# An antibody interface on a Vibrio ProQ/FinO protein

The target, a ProQ/FinO family protein from Vibrio: MSKTMKNKVTNVSNSEKSDGKYLLKEQDVITNSKRERIKAAVQTLRSLFTKLPLEVGTGKEVREILRSHGHSHRDSSNAIYRFTSSKAYLLAIINGTVRYNPDGTPGSKITKQHRNEALLRLKKLRTKTGSKNSSK

The starting antibody Fv: VH: QVQLQQSGAELMNPGASVKISCKSTGYNFLVYAIEWVKQRPGHGLEWMGEILPHFGKTNHNEKFKGKAIFTADASSNTAYMELSSLTSEDSAVYYCARQLYGYRSGLGYWGQGTLVTVSA VL: DVLMTQTPLSLPVSLGDQASISCRSSQTLLDSDGNNYVEWYLQKPGQSPKLLIYKASNRFSGVPDRVSGSGSGTDFTLKISRVEAEDLGVYYCFQTLSKPYTFGGGTKLEIK

Modelled complex:
């Protein structure tokens, strides 16, 4: 059942491709499908990794964990980038004291350098927003 | 330290069912799949399937569909395998194991094995 | 299912010899990500299998340098450059490219 269920999700997409009837629609569906796949991978990250921020250098392990949950290599990489670039993640670095390993154990202390980098990234997000809102 | 502690040996009658446990310690139980492996006496190793504990998702080797049921209890950090309609071919050592760092990274952590003996 | 064929079935050696164990798969184990999804395990009597090599050539923590894995595609080799008593036991290759995951039949490394 489990293998069949995984294959059916992939095979449904392949089955529609084999028909050939939806070539032009397929490009639009593929674009929306990619966005939804990455969003699903980000949700998997949020549900699994509640202790933040994650330890430096664990990106490969986190990607492999996402792959075990059915996400592709590329979608997993994109999801990790989005997850670690989010406002909430940056605030976890700024306000936290330690990083956490993917297994949930505490890791290294958050360095002053990493905290400052997170603050700069947050400022860039706010500057970008302010620039868009400025009337002149 | 990551540890997988399995339940003890079982002596079973034909036609019965048995439930083997695999208790995890030293890591976040929800993050990693638990793999199940069979070894008949004098035979090699055979992958039976796996469970992803957070979502309860299972993947079976088709050979063991209908024979083995995989479950997990997050509150006790314990995975289970239930074997039904036991025959002498089910007499084996059963292992639980975990991948090193998620997916296809090597089974670095193994339980000690659970011997199931089905009387003739 | 991917068939994993190990040779030899039994490999008698003297301590200090080089040992070489072959594993051949019925399908390529090289994935589009560039990795070969084959692993090697050692099992001693009464013990659980122990991981030695993952992704064809990466040694697991604590595995000595004298144990190495190589190969690509369908042909893979485990080598032990100087066999010690602790290396004796049954070696298994294992593929994780395609479910169901499958083990080779095993190779018993034993003293002449």
């Amino acid at each position: 059942m489990s293998k069949t269920m995984k294959n059916k999700v992939t095979n449904v997409s392949n089955s529609e491709k084999s028909d050939g009837k939806y070539l032009l629609k397929e490009q639009d569906v593929i674009t929306n499908s990619k966005r939804e796949r990455i969003k699903a991978a980000v949700q998997t990250l949020r549900s699994l990794f509640t202790k933040l921020p994650l330890e430096v250098g664990t990106g490969k392990e986190v990607r492999e964990i996402l792959r075990s949950h059915g996400h592709s290599h590329r979608d997993s990489s994109n999801a990790i980038y989005r997850f670690t670039s989010s406002k909430a993640y940056l605030l976890a670095i700024i306000n936290g004291t330690v990083r956490y390993n993917p297994d949930g154990t505490p890791g290294s202390k958050i360095t002053k350098q990493h905290r400052n980098e997170a603050l700069l990234r947050l400022k860039k997000l706010r500057t970008k927003t302010g620039s868009k809102n400025s009337s002149k | 330290q990551v540890q997988l502690q399995q339940s003890g040996a079982e002596l079973m009658n034909p036609g019965a069912s048995v439930k083997i446990s695999c208790k995890s310690t030293g890591y976040n139980f929800l993050v990693y799949a638990i793999e199940w492996v069979k070894q008949r006496p004098g035979h090699g190793l055979e992958w039976m399937g796996e469970i992803l504990p957070h979502f309860g998702k299972t993947n079976h080797n088709e050979k063991f569909k209908g024979k083995a049921i995989f479950t997990a209890d997050a509150s006790s950090n314990t995975a289970y395998m239930e074997l039904s309609s036991l025959t002498s071919e089910d007499s084996a050592v059963y292992y639980c194991a975990r991948q090193l760092y998620g997916y296809r990274s090597g089974l670095g952590y193994w339980g000690q094995g659970t011997l199931v003996t089905v009387s003739a | 299912d991917v068939l994993m064929t190990q040779t030899p079935l039994s490999l008698p050696v003297s301590l200090g010899d080089q040992a070489s164990i072959s594993c051949r798969s019925s399908q390529t184990l090289l994935d589009s990500d560039g990795n070969n999804y084959v692993e090697w395990y050692l099992q001693k009597p009464g013990q659980s299998p122990k991981l030695l090599i993952y992704k064809a050539s990466n040694r697991f923590s604590g595995v000595p340098d004298r144990v190495s894995g190589s190969g690509s595609g369908t042909d893979f080799t485990l080598k032990i450059s100087r066999v010690e008593a602790e290396d004796l036991g049954v070696y298994y290759c294992f593929q994780t490219l395609s479910k169901p995951y499958t083990f080779g039949g095993g190779t018993k490394l034993e003293i002449k």

The site combines helical stretches of the target (Thr44 to Leu48 and Lys60 to His69) with loop residues Phe49 and Pro102 to Thr105. HC and LC mark the antibody's heavy and light chains, each numbered sequentially. Every structure and binding effect here is computed, and none is measured.

## CDR-H1 and the target's Asp103 loop

Problem: In round 1, which way does HC V31Q shift predicted affinity?

Solution: Downward. HC Val31 nestles against target Phe49 and Ile65, a greasy patch that probably suits polar glutamine poorly. The variant has no reliable pose, and the starting design remains the running best.

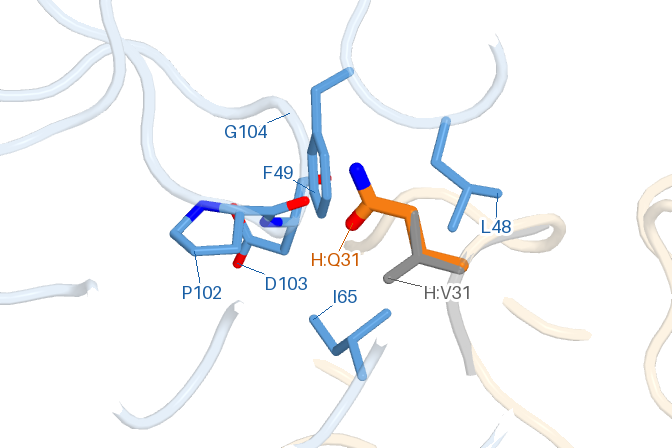
HC V31Q overlaid on the earlier pose near target Phe49 and Ile65, with the old side chain gray, the new one orange and target residues blue. Dashes in these pictures mark polar contacts in a single prediction; only those that persist from model to model count as bonds in the text.

Problem: If round 2 introduces HC N28D, HC G102A and LC Y37I, does binding go down?

Solution: Yes, it is predicted to drop, so all are discarded. HC Asn28 shares a backbone hydrogen bond with target Asp103, which an aspartate might repel. HC Gly102 only grazes the target and LC Tyr37 makes no lasting contact. With the new pose uncertain, no single edit can be blamed.

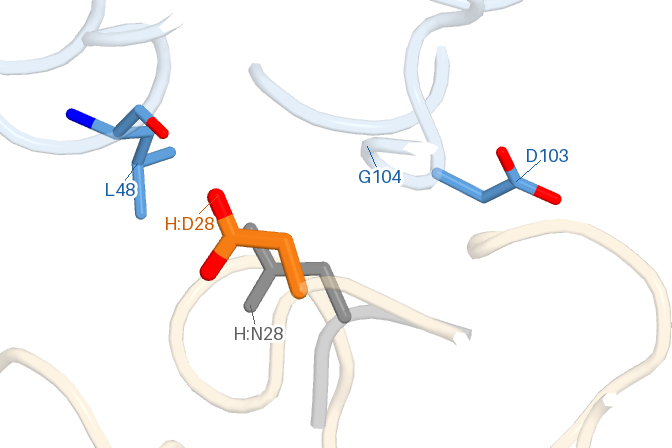
HC N28D near target Asp103 and Gly104.

Problem: Should we worry about HC Y32R with HC L100I in round 3?

Solution: Yes, binding is predicted to worsen, and neither stays. HC Tyr32 hydrogen-bonds to target Glu61 and rests on Ile65 and Asp103, while HC Leu100 just brushes Glu61. Arginine complements the nearby acids but may miss the ring's packing. No dependable pose confirms this.

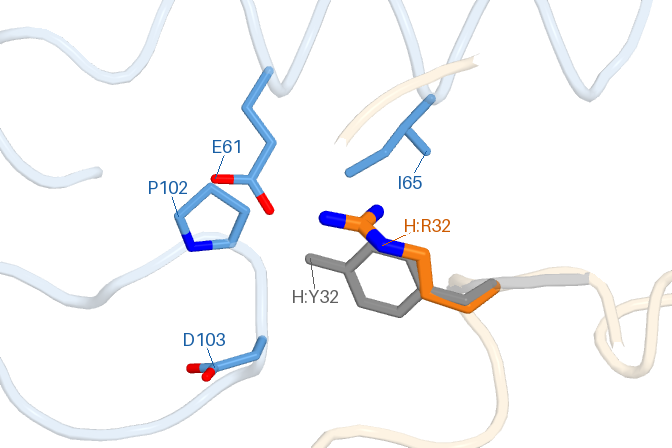
HC Y32R overlaid on the earlier pose, with target Glu61, Ile65 and Asp103.

Problem: If HC Y27L and HC Y32K are made in round 4, does binding suffer?

Solution: Yes, modelled binding suffers, and we keep neither. HC Tyr27 only skims target Asp103, so losing the Tyr32 ring is again the likelier cause, though the edits are not separated and the pose is unresolved.

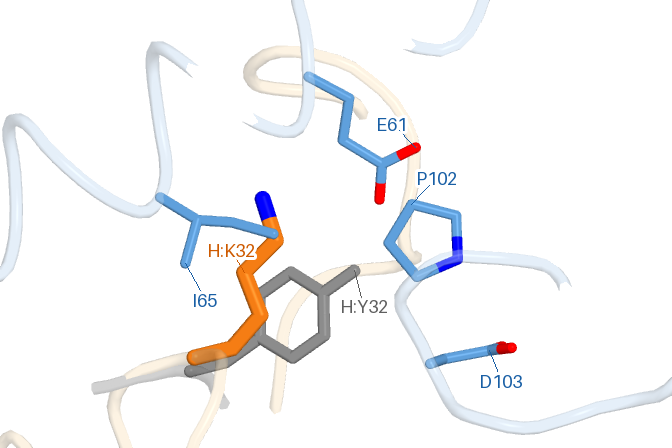
HC Y32K among target Glu61, Ile65 and Asp103.

Problem: Which way does HC N28S move affinity in round 5?

Solution: Predicted affinity rises, giving a new running best. Serine keeps asparagine's backbone bond to target Asp103 and trades packing for another hydrogen bond to that residue's backbone. A short hydroxyl side chain seems well sized for this loop.

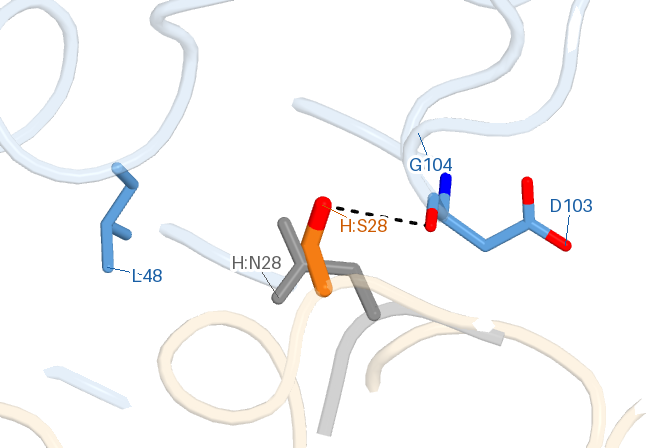
HC N28S beside target Asp103 and Gly104.

Problem: Does HC A33M lower binding in round 6?

Solution: Yes, the predicted drop is large, so alanine stays. HC Ala33 has no steady target contact, and the variant cannot be placed confidently. A longer side chain may not fit among its present neighbours.

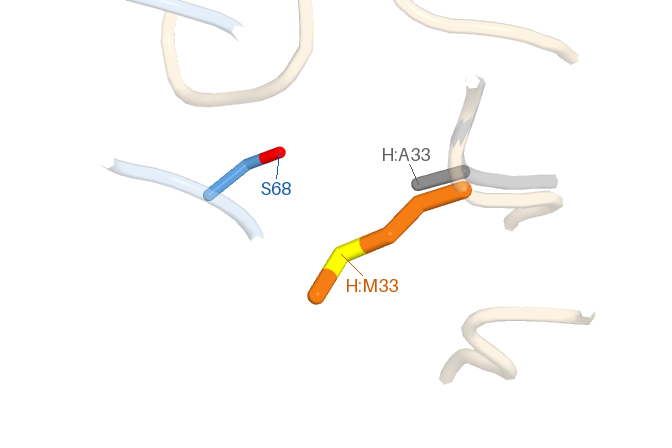
HC A33M near target Ser68.

## CDR-H3, CDR-H1 and the Glu61 helix

Problem: Is there reason to worry about HC T58R plus HC G102Y in round 7?

Solution: Yes, computed binding is far worse, and both are dropped. HC Thr58 makes no stable contact, while HC Gly102 lies lightly against target Ile65 and Ser68. Tyrosine could crowd the helix or distort the loop, but there is no trustworthy pose to check.

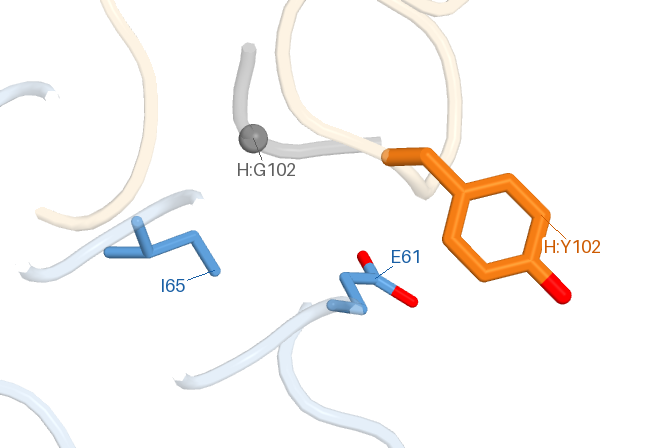
HC G102Y overlaid on the earlier pose, with target Glu61 and Ile65.

Problem: Would binding suffer from HC I34M, HC Y101R and HC Y103S in round 8?

Solution: No, it is predicted to improve, and all three join the running best. HC Arg101 packs against target Glu61 as tyrosine did, now with a complementary charge. HC Ser103 replaces ring packing on target Glu64 and Ser68 with a hydrogen bond to Glu64. HC position 34 has no steady contact either way. The credit belongs to the set.

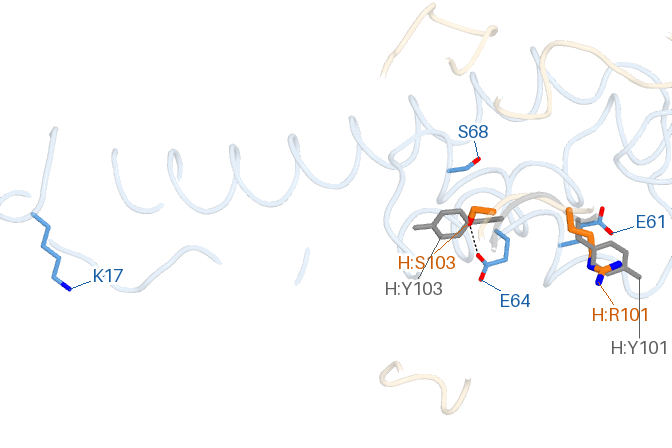
HC Y101R and HC Y103S with target Glu61, Glu64 and Ser68.

Problem: Where do HC L30Y, HC V31I and HC Y32M send affinity in round 9?

Solution: Sharply downward in the prediction, so none is kept. HC Leu30 is peripheral, but HC Val31 now sits against target Leu48, Phe49 and Ile65, and HC Tyr32 packs on Ile65 and bonds to the Asp103 backbone. Extra bulk and the lost hydroxyl could both matter, though the pose is too uncertain to say.

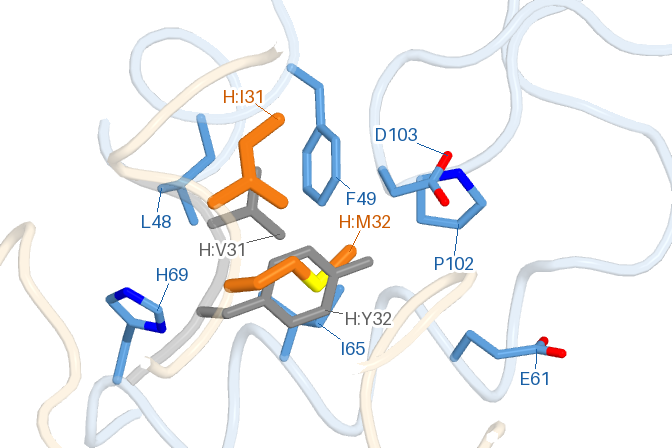
HC V31I and HC Y32M near target Leu48, Phe49, Ile65 and Asp103.

Problem: If round 10 brings HC S28K, HC R101N and HC R104E, does binding fall?

Solution: Yes, the predicted fall is steep, and the set is discarded. Glutamate could ease the repulsion between HC Arg104 and target Arg67, but the other edits remove the serine at target Asp103 and the positive charge at Glu61. Without a reliable pose, these effects remain tangled.

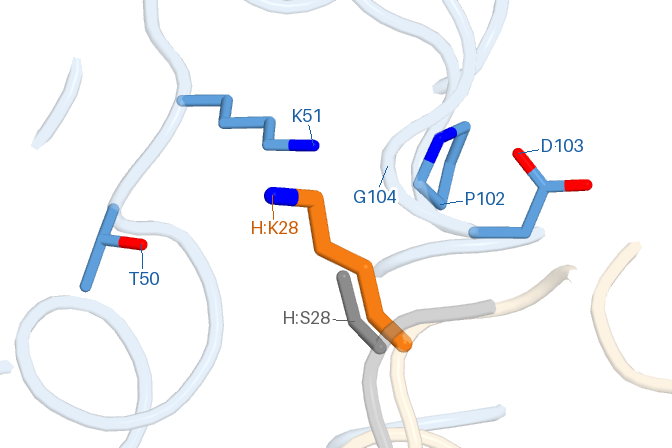
HC S28K overlaid on the earlier pose, with target Lys51 and Asp103.

## Around the target's Ser47, Ser68 and His69

Problem: Should HC F55N worry us in round 11?

Solution: No, predicted binding improves greatly, making this the running best. HC Phe55 by now only grazes target Thr44, and asparagine makes no steady contact. Nearby, HC His54 switches from packing on target Ser47 to hydrogen bonding with it, and HC Leu52 leaves Ser68. Shedding an underused ring may let CDR-H2 settle, but the contacts hardly explain so large a gain.

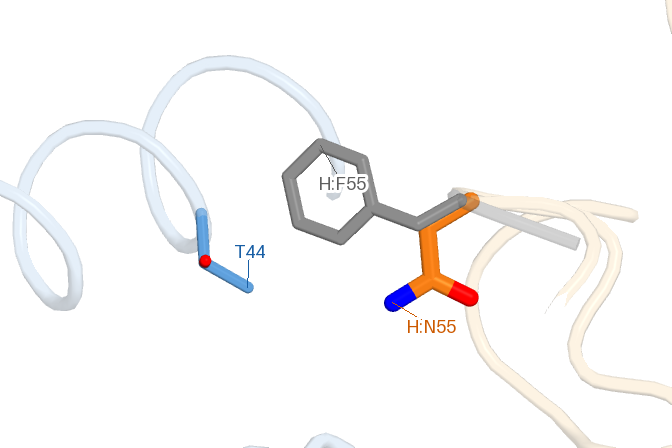
HC F55N near target Thr44.

Problem: Does binding suffer if round 12 adds HC S103K?

Solution: Yes, it is expected to weaken, so serine stays. HC Ser103 now only brushes target Glu64 and Ser68. Lysine packs against Ser68 but brings its charge close to target Arg67, and that repulsion probably outweighs the packing.

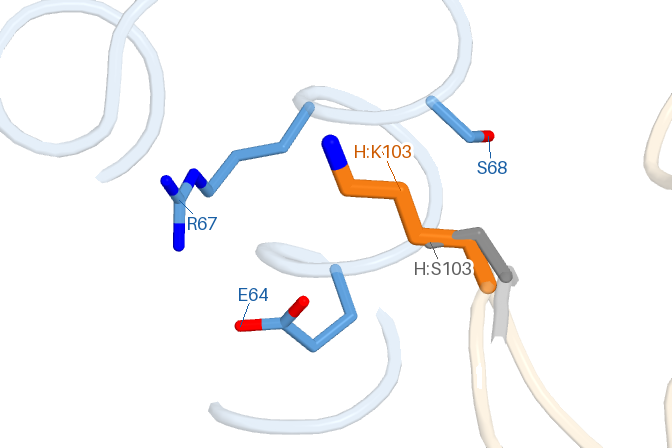
HC S103K with target Glu64, Arg67 and Ser68.

Problem: Which way does HC L30Q push affinity in round 13?

Solution: Neither way; predicted affinity is about the same, and leucine stays. HC Leu30 skims target Ser47, Leu48 and His69, whereas glutamine packs on Leu48 and hydrogen-bonds to its backbone. The new bond may only repay the cost of shedding water.

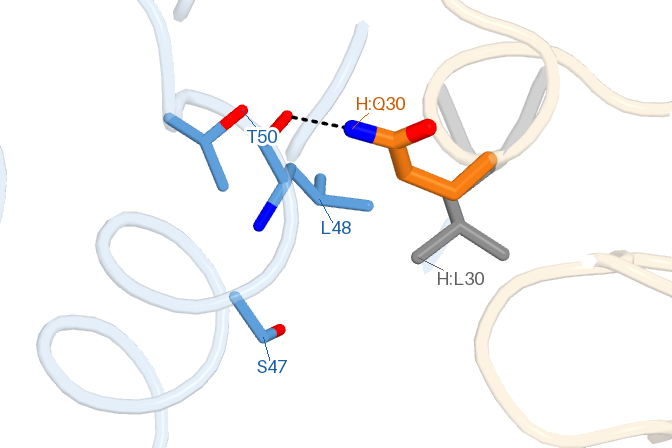
HC L30Q near target Ser47 and Leu48.

Problem: If round 14 introduces HC A33M with HC L52N, does binding go down?

Solution: No, it is predicted to go up, and both are kept. HC Met33 reaches target Ser68 and His69, where alanine had no steady contact, and HC Asn52 hydrogen-bonds to His69, where leucine only packed. The HC Val31 backbone also bonds to His69, while HC His54 returns from bonding with Ser47 to packing. A33M alone scored poorly in round 6, so L52N or the intervening edits may make room for it.

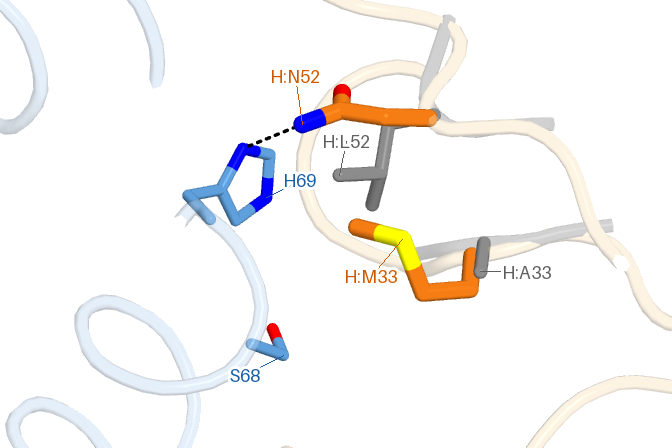
HC A33M and HC L52N with target Ser68 and His69.

## The whole interface

The overall best carries HC N28S, A33M, I34M, L52N, F55N, Y101R and Y103S, with LC unchanged. It has a confidently modelled interface and far better predicted binding than the start.

Its sequence: VH: QVQLQQSGAELMNPGASVKISCKSTGYSFLVYMMEWVKQRPGHGLEWMGEINPHNGKTNHNEKFKGKAIFTADASSNTAYMELSSLTSEDSAVYYCARQLRGSRSGLGYWGQGTLVTVSA VL: DVLMTQTPLSLPVSLGDQASISCRSSQTLLDSDGNNYVEWYLQKPGQSPKLLIYKASNRFSGVPDRVSGSGSGTDFTLKISRVEAEDLGVYYCFQTLSKPYTFGGGTKLEIK

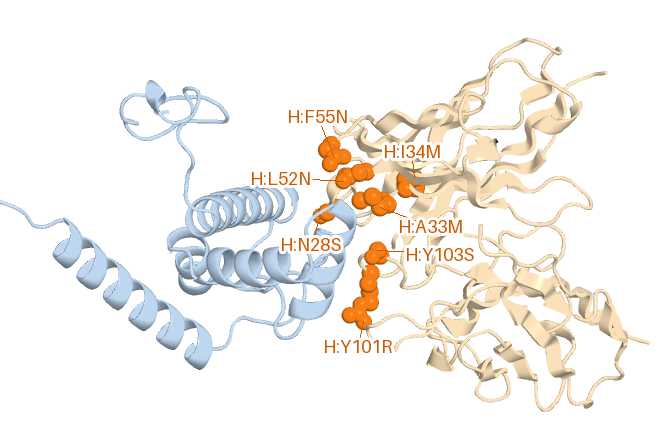
The final complex, with the target pale blue, the antibody pale orange and changed side chains as orange spheres.

The predictions favor an interface carried by the heavy chain. The target's Leu48, Phe49 and Ile65 patch suits compact, hydrophobic HC Val31, and its Asp103 loop suits small, polar HC Ser28 alongside aromatic HC Tyr32. Target His69 takes packing from HC Met33 and His54 plus a hydrogen bond from HC Asn52. Along the acidic helix, they favor HC Arg101 at Glu61 together with small HC Ser103.

They argue against phenylalanine at HC 55, glutamine at HC 31, lysine at HC 103 near target Arg67, and methionine at HC 33 without its accompanying edits. Replacing HC Tyr32 or Gly102 also looks risky, although both were only changed in combinations.